User: A tryptophan sits in a helix at the binding site of this target, bacterial cystathionine beta-lyase. How does a 68-residue minibinder fit against it and its neighbours?
Target: MNVLSMHALIGAYSSDGRVWMEELKKVLESNINLVYSFFQNEVQGVSLRKPEGTYVVVPNFENWCKVHGRTFDELLRSGVEVGVLWRDGRQFHIPYGIRLALGLPTQKLEEVLHRLKQYVL
Starting binder: SREAWEALLLELIDYYPENRDSMTPEDAEALVDRLEVVLDYFVNEGDLDMATIVEGVIDHIEYQFGLN

Folding the sequences together gives this model.
């Protein structure tokens, strides 16, 4: 994440906006780390590299879909069916990428990852 | 213009914490719709750090108002 860009944007916020955005940023950083750990340690066949201080987190499910004989659309649908907040990553130019919602409490994200592991992946 | 998009983002971010307690789910959906336009701008510009922040804001509002 570009620290100078974030500080410039944060400095232009009102006091309430600044406080809220700092709290959200801390939650996002924690949740990003949690997602990297999950896909690195608990799931097979999903590509996600831990970036050094950067940006959009979009796990790539290409190999997973191939190994399990499932289409990308079937995978997307299966997560939604168990209440997982995730979006097609093709918007970010990552075929077979799916973005998990990260702007939520960490405990809720842990529930999402548990559902993914138990029911989808 | 990038400055106009950043100004819109700041307006939306400053609006939310002071008004969230009086917002209906319909108000929240309208706010998310405006943020989605801002998100598309930053994605298309290739500014993925800003896109991550905007998407995090969207995620938060959707979670708070049960929009997903």

Model: That tryptophan, W20, meets the binder's first and third helices. The third also runs past the target's R99 and its A101 to P105 loop, while the second approaches the target's Q91 and F92. Every structure here, and every gain, loss or tie, is a computational estimate rather than a measurement.

User: Binder D59 forms a salt bridge with target R99 and hydrogen bonds with the backbone of L102 and G103. Binder Y63 rests on target L104, P105 and K108. What do D59->K and Y63->G do?

Model: The predicted effect is strongly negative, and no reliable pose emerges. Reversing a charge near arginine and deleting a packed ring could each be responsible.

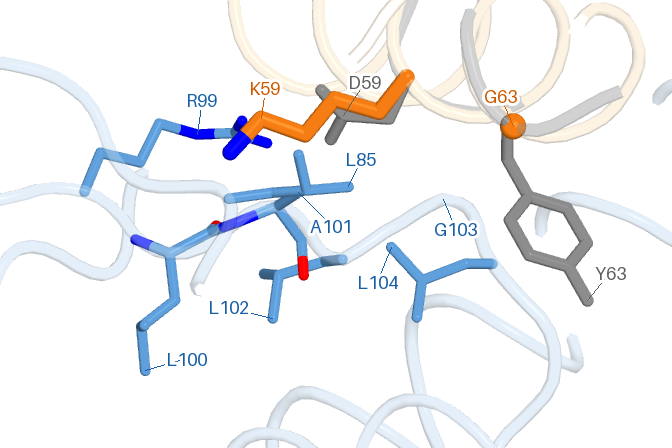
D59->K and Y63->G overlaid on the earlier pose near target R99 to L104, with old side chains gray, new ones orange and target residues blue. The close-ups each come from a single predicted structure, whose polar contacts are dashed; some don't hold up in repeat predictions, and the text doesn't count them.

User: Binder G56 only grazes target L24, L28, R99 and G103. What about G56->I?

Model: It ranks far worse than the start, with no dependable placement. A branched side chain probably cannot fit where the helix passes so close.

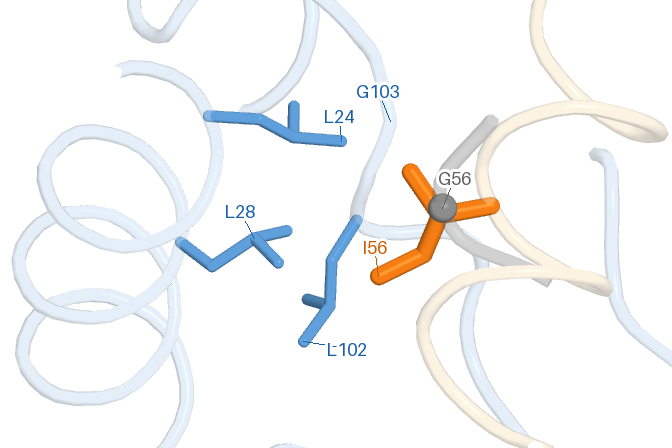
G56->I beside target L24, L28, L102 and G103.

User: Next come L39->F and D49->N. Binder L39 brushes target Q91, and binder D49 contacts the target's M1 and N2.

Model: This is a large predicted gain and becomes the running best. The pose shifts: F39 packs against target F92, and N49 hydrogen bonds to target T54 and the Y55 backbone. Aromatic packing and the new polar anchor may both help, but their shares are unknown.

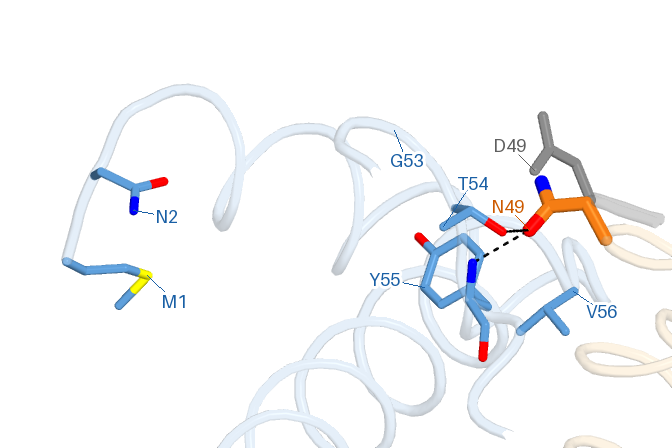
D49->N with target M1, N2, T54 and Y55.

User: With binder F39 on target F92, and Y63 still on target L104, P105 and K108, how do F39->A and Y63->Q fare?

Model: The variant underperforms badly in silico and has no trustworthy pose. Losing aromatic packing at two separate patches is the likely cause.

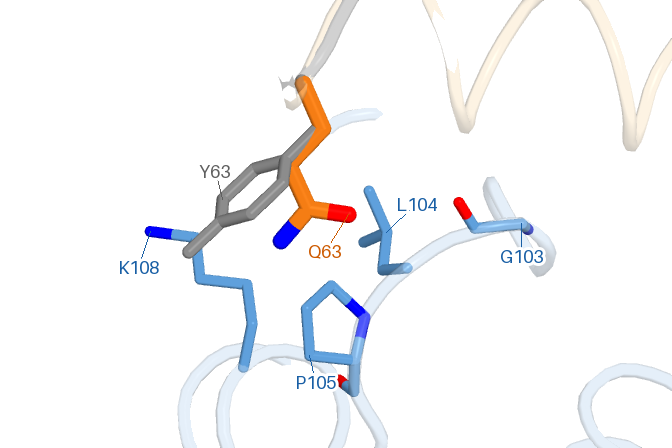
Y63->Q overlaid on the earlier pose, near target L104, P105 and K108.

User: And F39->S with D59->T? The ring lies on target F92, while the aspartate now pairs with target R87 and holds the loop backbone.

Model: That is a much poorer predicted binder. S39 makes no lasting contact. T59 touches the loop without the hydrogen bonds or salt bridge, and binder E55 also loses target R87. Both substitutes seem ill equipped for these partners.

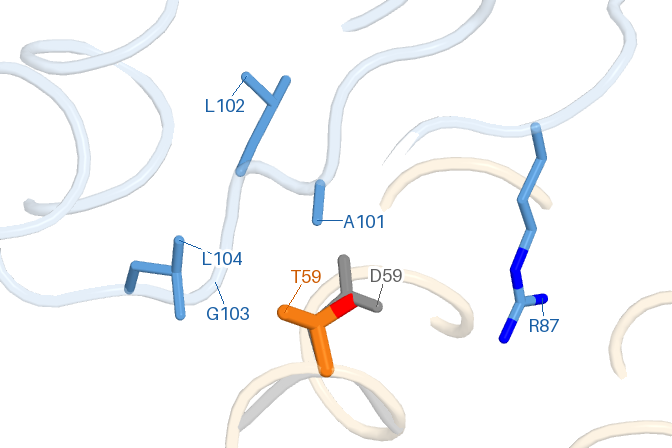
D59->T near target R87 and A101 to L104.

User: Binder Y16 and H60 both lean on target W20, and H60 shares a backbone hydrogen bond with target G103. What happens with Y16->W and H60->N?

Model: They bring a large predicted loss. Both new residues still touch W20, and N60 adds a bond to G103, so the local contacts explain little. Farther away, binder N49 loses its hydrogen bonds and L48 leaves target F92.

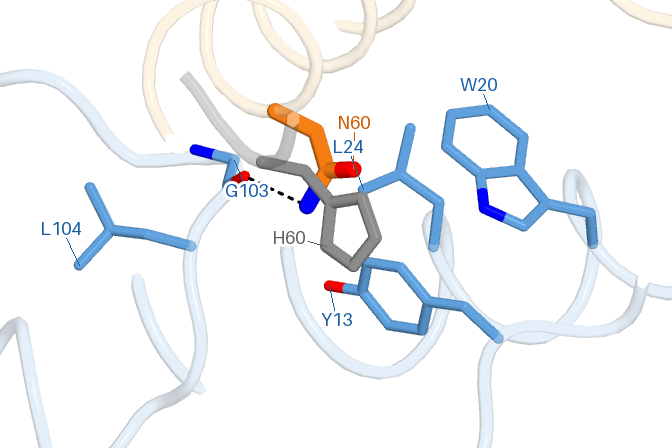
H60->N near target W20 and G103.

User: Binder V43 packs on target Q91 and F92, and D59 holds target R87 and the loop. What of V43->T with D59->N?

Model: The pair ranks much worse. T43 hardly reaches F92, while N59 lacks the salt bridge and backbone bonds. Despite similar shapes, the replacements presumably give up a useful nonpolar surface and a useful charge.

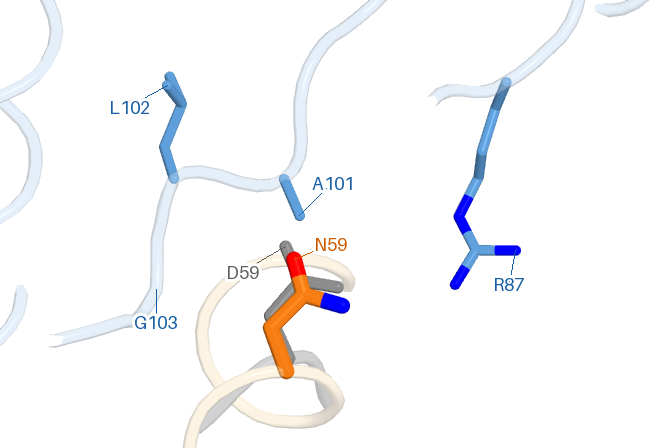
D59->N beside target R87 and A101 to G103.

User: Suppose V43->Y, at that same Q91 and F92 patch, accompanies E55->Q. Binder E55 forms salt bridges with target R87 and R99.

Model: The predicted effect is negative. The pose moves, putting Y43 on target V56 and I94, while Q55 touches target R99 and bonds to the L100 backbone. A neutral amide cannot replace the salt bridges, and the bulky ring may force the shift.

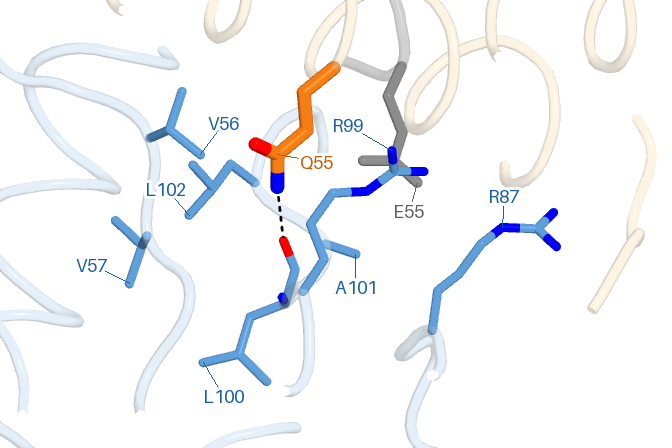
E55->Q among target R87, R99 and L100.

User: In the first helix, binder P17 touches target W20 and binder E18 touches target S15. How about P17->V and E18->K?

Model: This variant outperforms the running best by a wide margin in silico and replaces it. V17 keeps the W20 contact, K18 has no steady partner, and binder D14 no longer sits near the like-charged target D16. Removing proline may steady the helix, and losing an acid may ease repulsion, though neither mutation is tested alone.

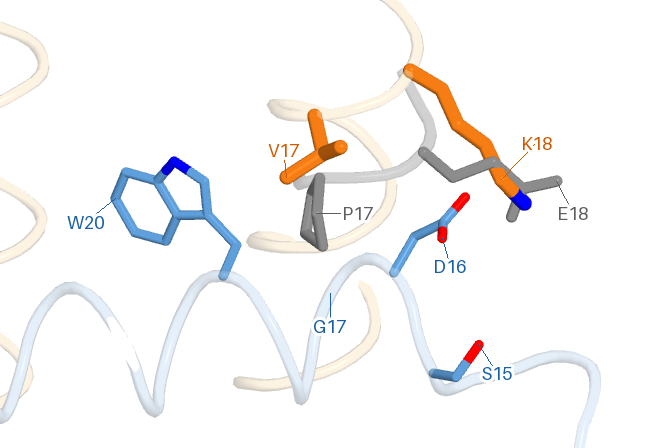
P17->V and E18->K near target S15, D16 and W20.

User: Binder L48 packs on target F92, and D59 bonds to the backbone of target L102 and G103. What follows from L48->A and D59->N?

Model: A predicted loss. A48 still touches F92, but N59 keeps only the L102 bond, and binder E55 loses its bridge to target R87. Aspartate, which can accept hydrogen bonds through both oxygens, probably suits this loop better.

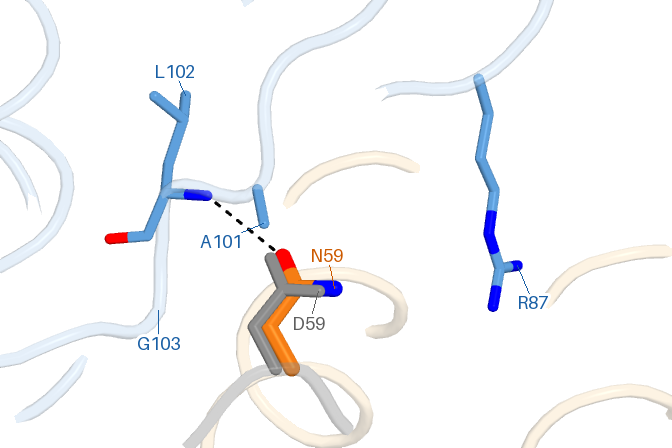
D59->N with target R87, L102 and G103.

User: Now I13->W and E55->G. Binder I13 sits against target G17, W20 and M21, and E55 pairs with both target arginines.

Model: The result is a far poorer predicted binder. W13 keeps those neighbours and bonds to the G17 backbone, but binder Y16, V57 and H60 all lose W20, suggesting crowding. G55 also forfeits the salt bridges and may loosen its helix.

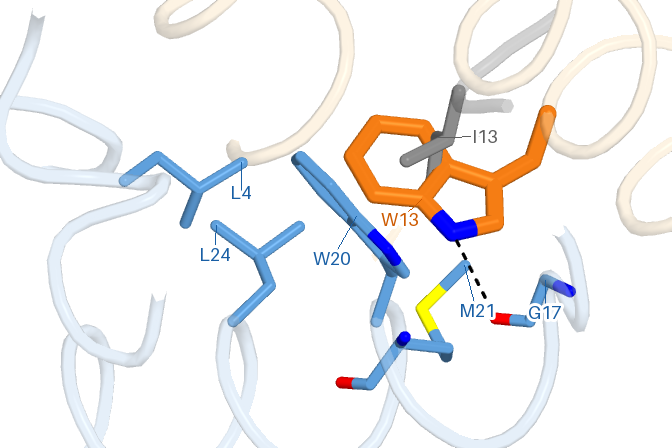
I13->W against target G17, W20 and M21.

User: Binder G56 lightly touches target L24, L28 and G103. What does G56->N do?

Model: It underperforms in silico. N56 packs on target L28 and bonds to the backbone of target Y55 and G103, but the pose shifts and binder F39 and L48 both leave target F92. As with isoleucine, there seems too little room.

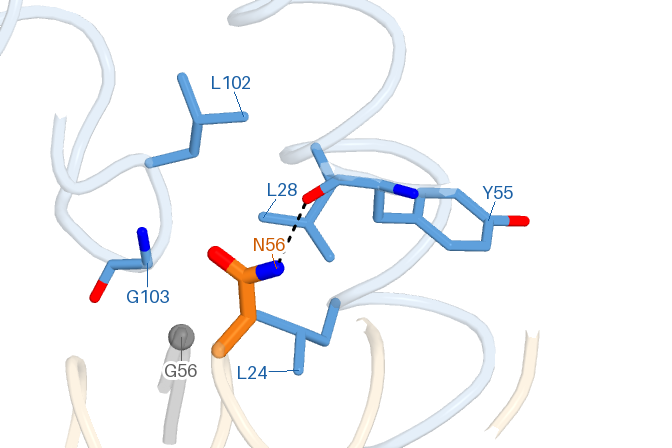
G56->N near target L28, Y55 and G103.

User: Binder L48 lies on target F92, and N49 bonds to target T54 and Y55. What about L48->Y with N49->D?

Model: The ranking is essentially unchanged, so neither is kept. Y48 retains F92 and adds a hydrogen bond to target H93, while D49 makes the same contacts as asparagine. In this pose, position 49 apparently accepts either small polar residue.

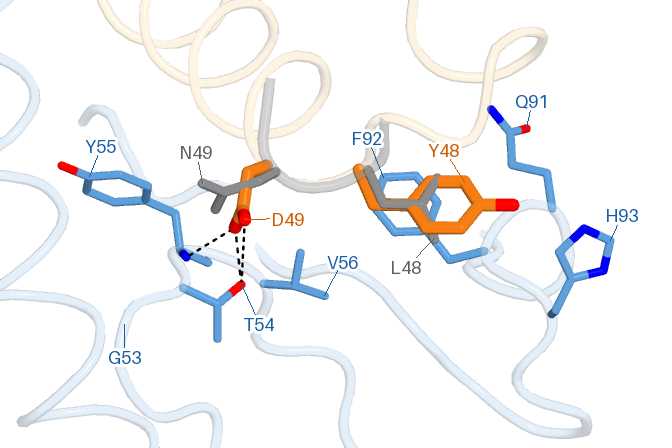
L48->Y and N49->D near target T54, Y55, F92 and H93.

User: Binder L10 packs against target R18 and M21. How does L10->D rank?

Model: About level with the running best, which stays. D10 finds no stable partner despite the nearby arginine, so the leucine's packing probably contributes little.

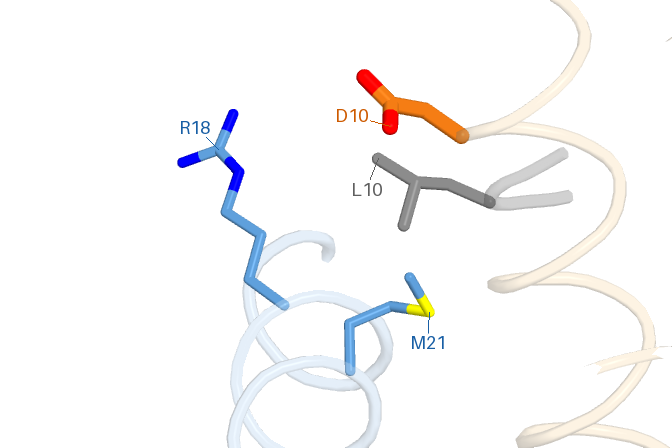
L10->D near target R18 and M21.

User: Binder V57 contacts target W20 and L24. And V57->A?

Model: It is a better predicted binder and becomes the running best. A57 keeps W20 but no longer touches L24. The contacts alone do not explain the gain, but alanine favors helices and may let this one settle more comfortably.

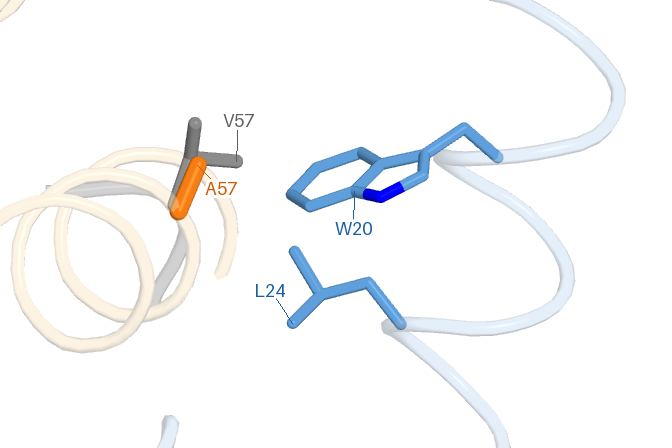
V57->A beside target W20 and L24.

User: Binder V17 touches target W20, and F39 packs on target Q91 and F92. What do V17->H and F39->Y give?

Model: Together they rank worse. H17 stays on W20, while Y39 trades its packing for a hydrogen bond to Q91. Either that trade or the more polar residue beside W20 could be the cost.

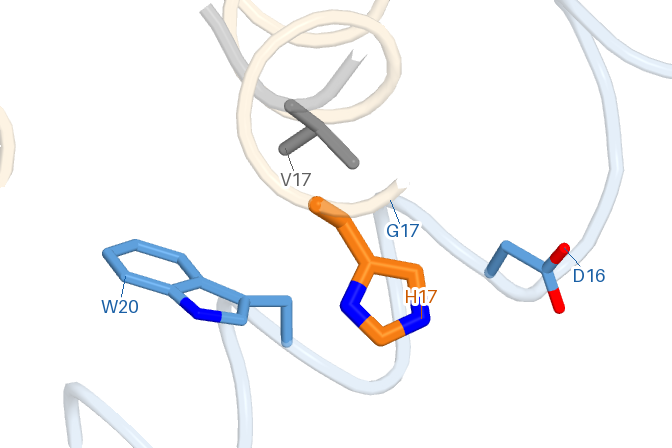
V17->H near target D16, G17 and W20.

User: Binder T52 rests on target Y55. What is the effect of T52->W?

Model: A large predicted loss. W52 reaches target L28, I32, Y55, V56 and L102, but binder F39, I53 and E55 lose packing contacts. The big ring probably wedges in at its neighbours' expense.

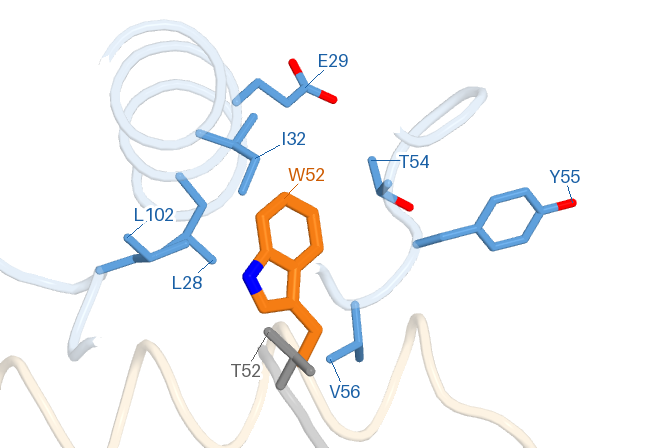
T52->W among target L28, I32, Y55, V56 and L102.

User: Binder L10 now touches target G17 and R18, with F39 on target Q91 and F92. How do L10->A and F39->Y compare?

Model: The predicted effect is neutral, and neither is carried forward. A10 meets target A12 and Y13, and Y39 hydrogen bonds to target Q91 and R99. Tyrosine can thus be tolerated, hinting that histidine contributed to the earlier loss, although the partner mutations differ.

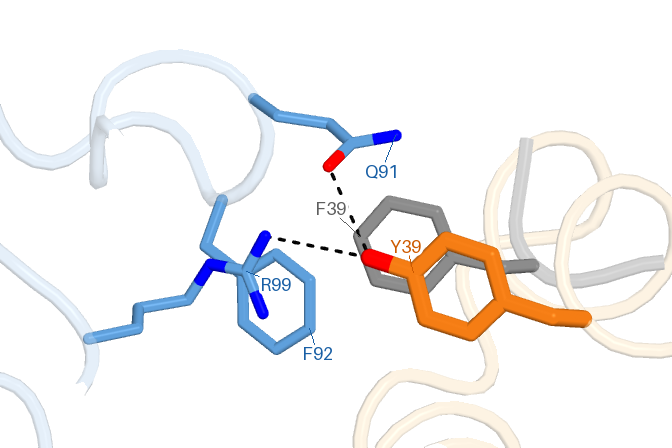
F39->Y near target Q91, F92 and R99.

User: Which design is best overall?

Model: The one carrying L39->F, D49->N, P17->V, E18->K and V57->A. It ranks far better than the start, with a confidently predicted interface.
Final binder: SREAWEALLLELIDYYVKNRDSMTPEDAEALVDRLEVVFDYFVNEGDLNMATIVEGAIDHIEYQFGLN

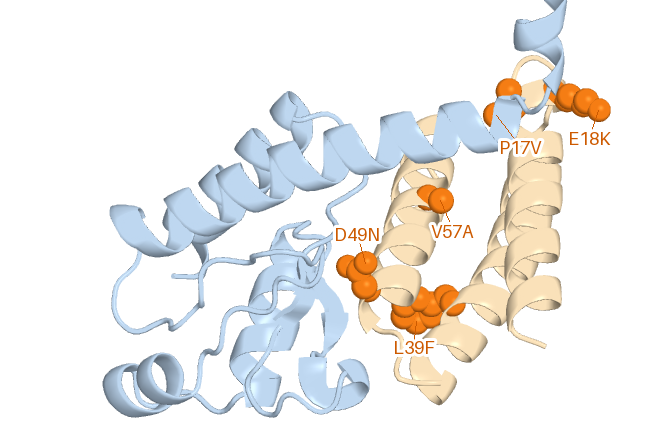
The final complex, with the target pale blue, the binder pale orange and side chains that differ from the start as orange spheres.

User: So what does this target want from a binder?

Model: The predictions favor surrounding target W20 with binder I13, Y16, V17, H60 and a small A57. Near target Q91 and F92 they favor an aromatic ring at binder position 39, supported by nonpolar L48. A small polar residue at 49 anchors target T54 and Y55. Acidic E55 and D59 suit the target's arginines and loop backbone, and Y63 covers target L104, P105 and K108. Much of this rests on paired mutations, so individual contributions remain uncertain.

Binder position 10 looks permissive. The predictions disfavor growing G56, placing tryptophan at 52, and variants that remove the acids at 55 and 59 or the rings at 39 and 63. Extra contacts at one position tend not to pay when they displace the rest of the interface.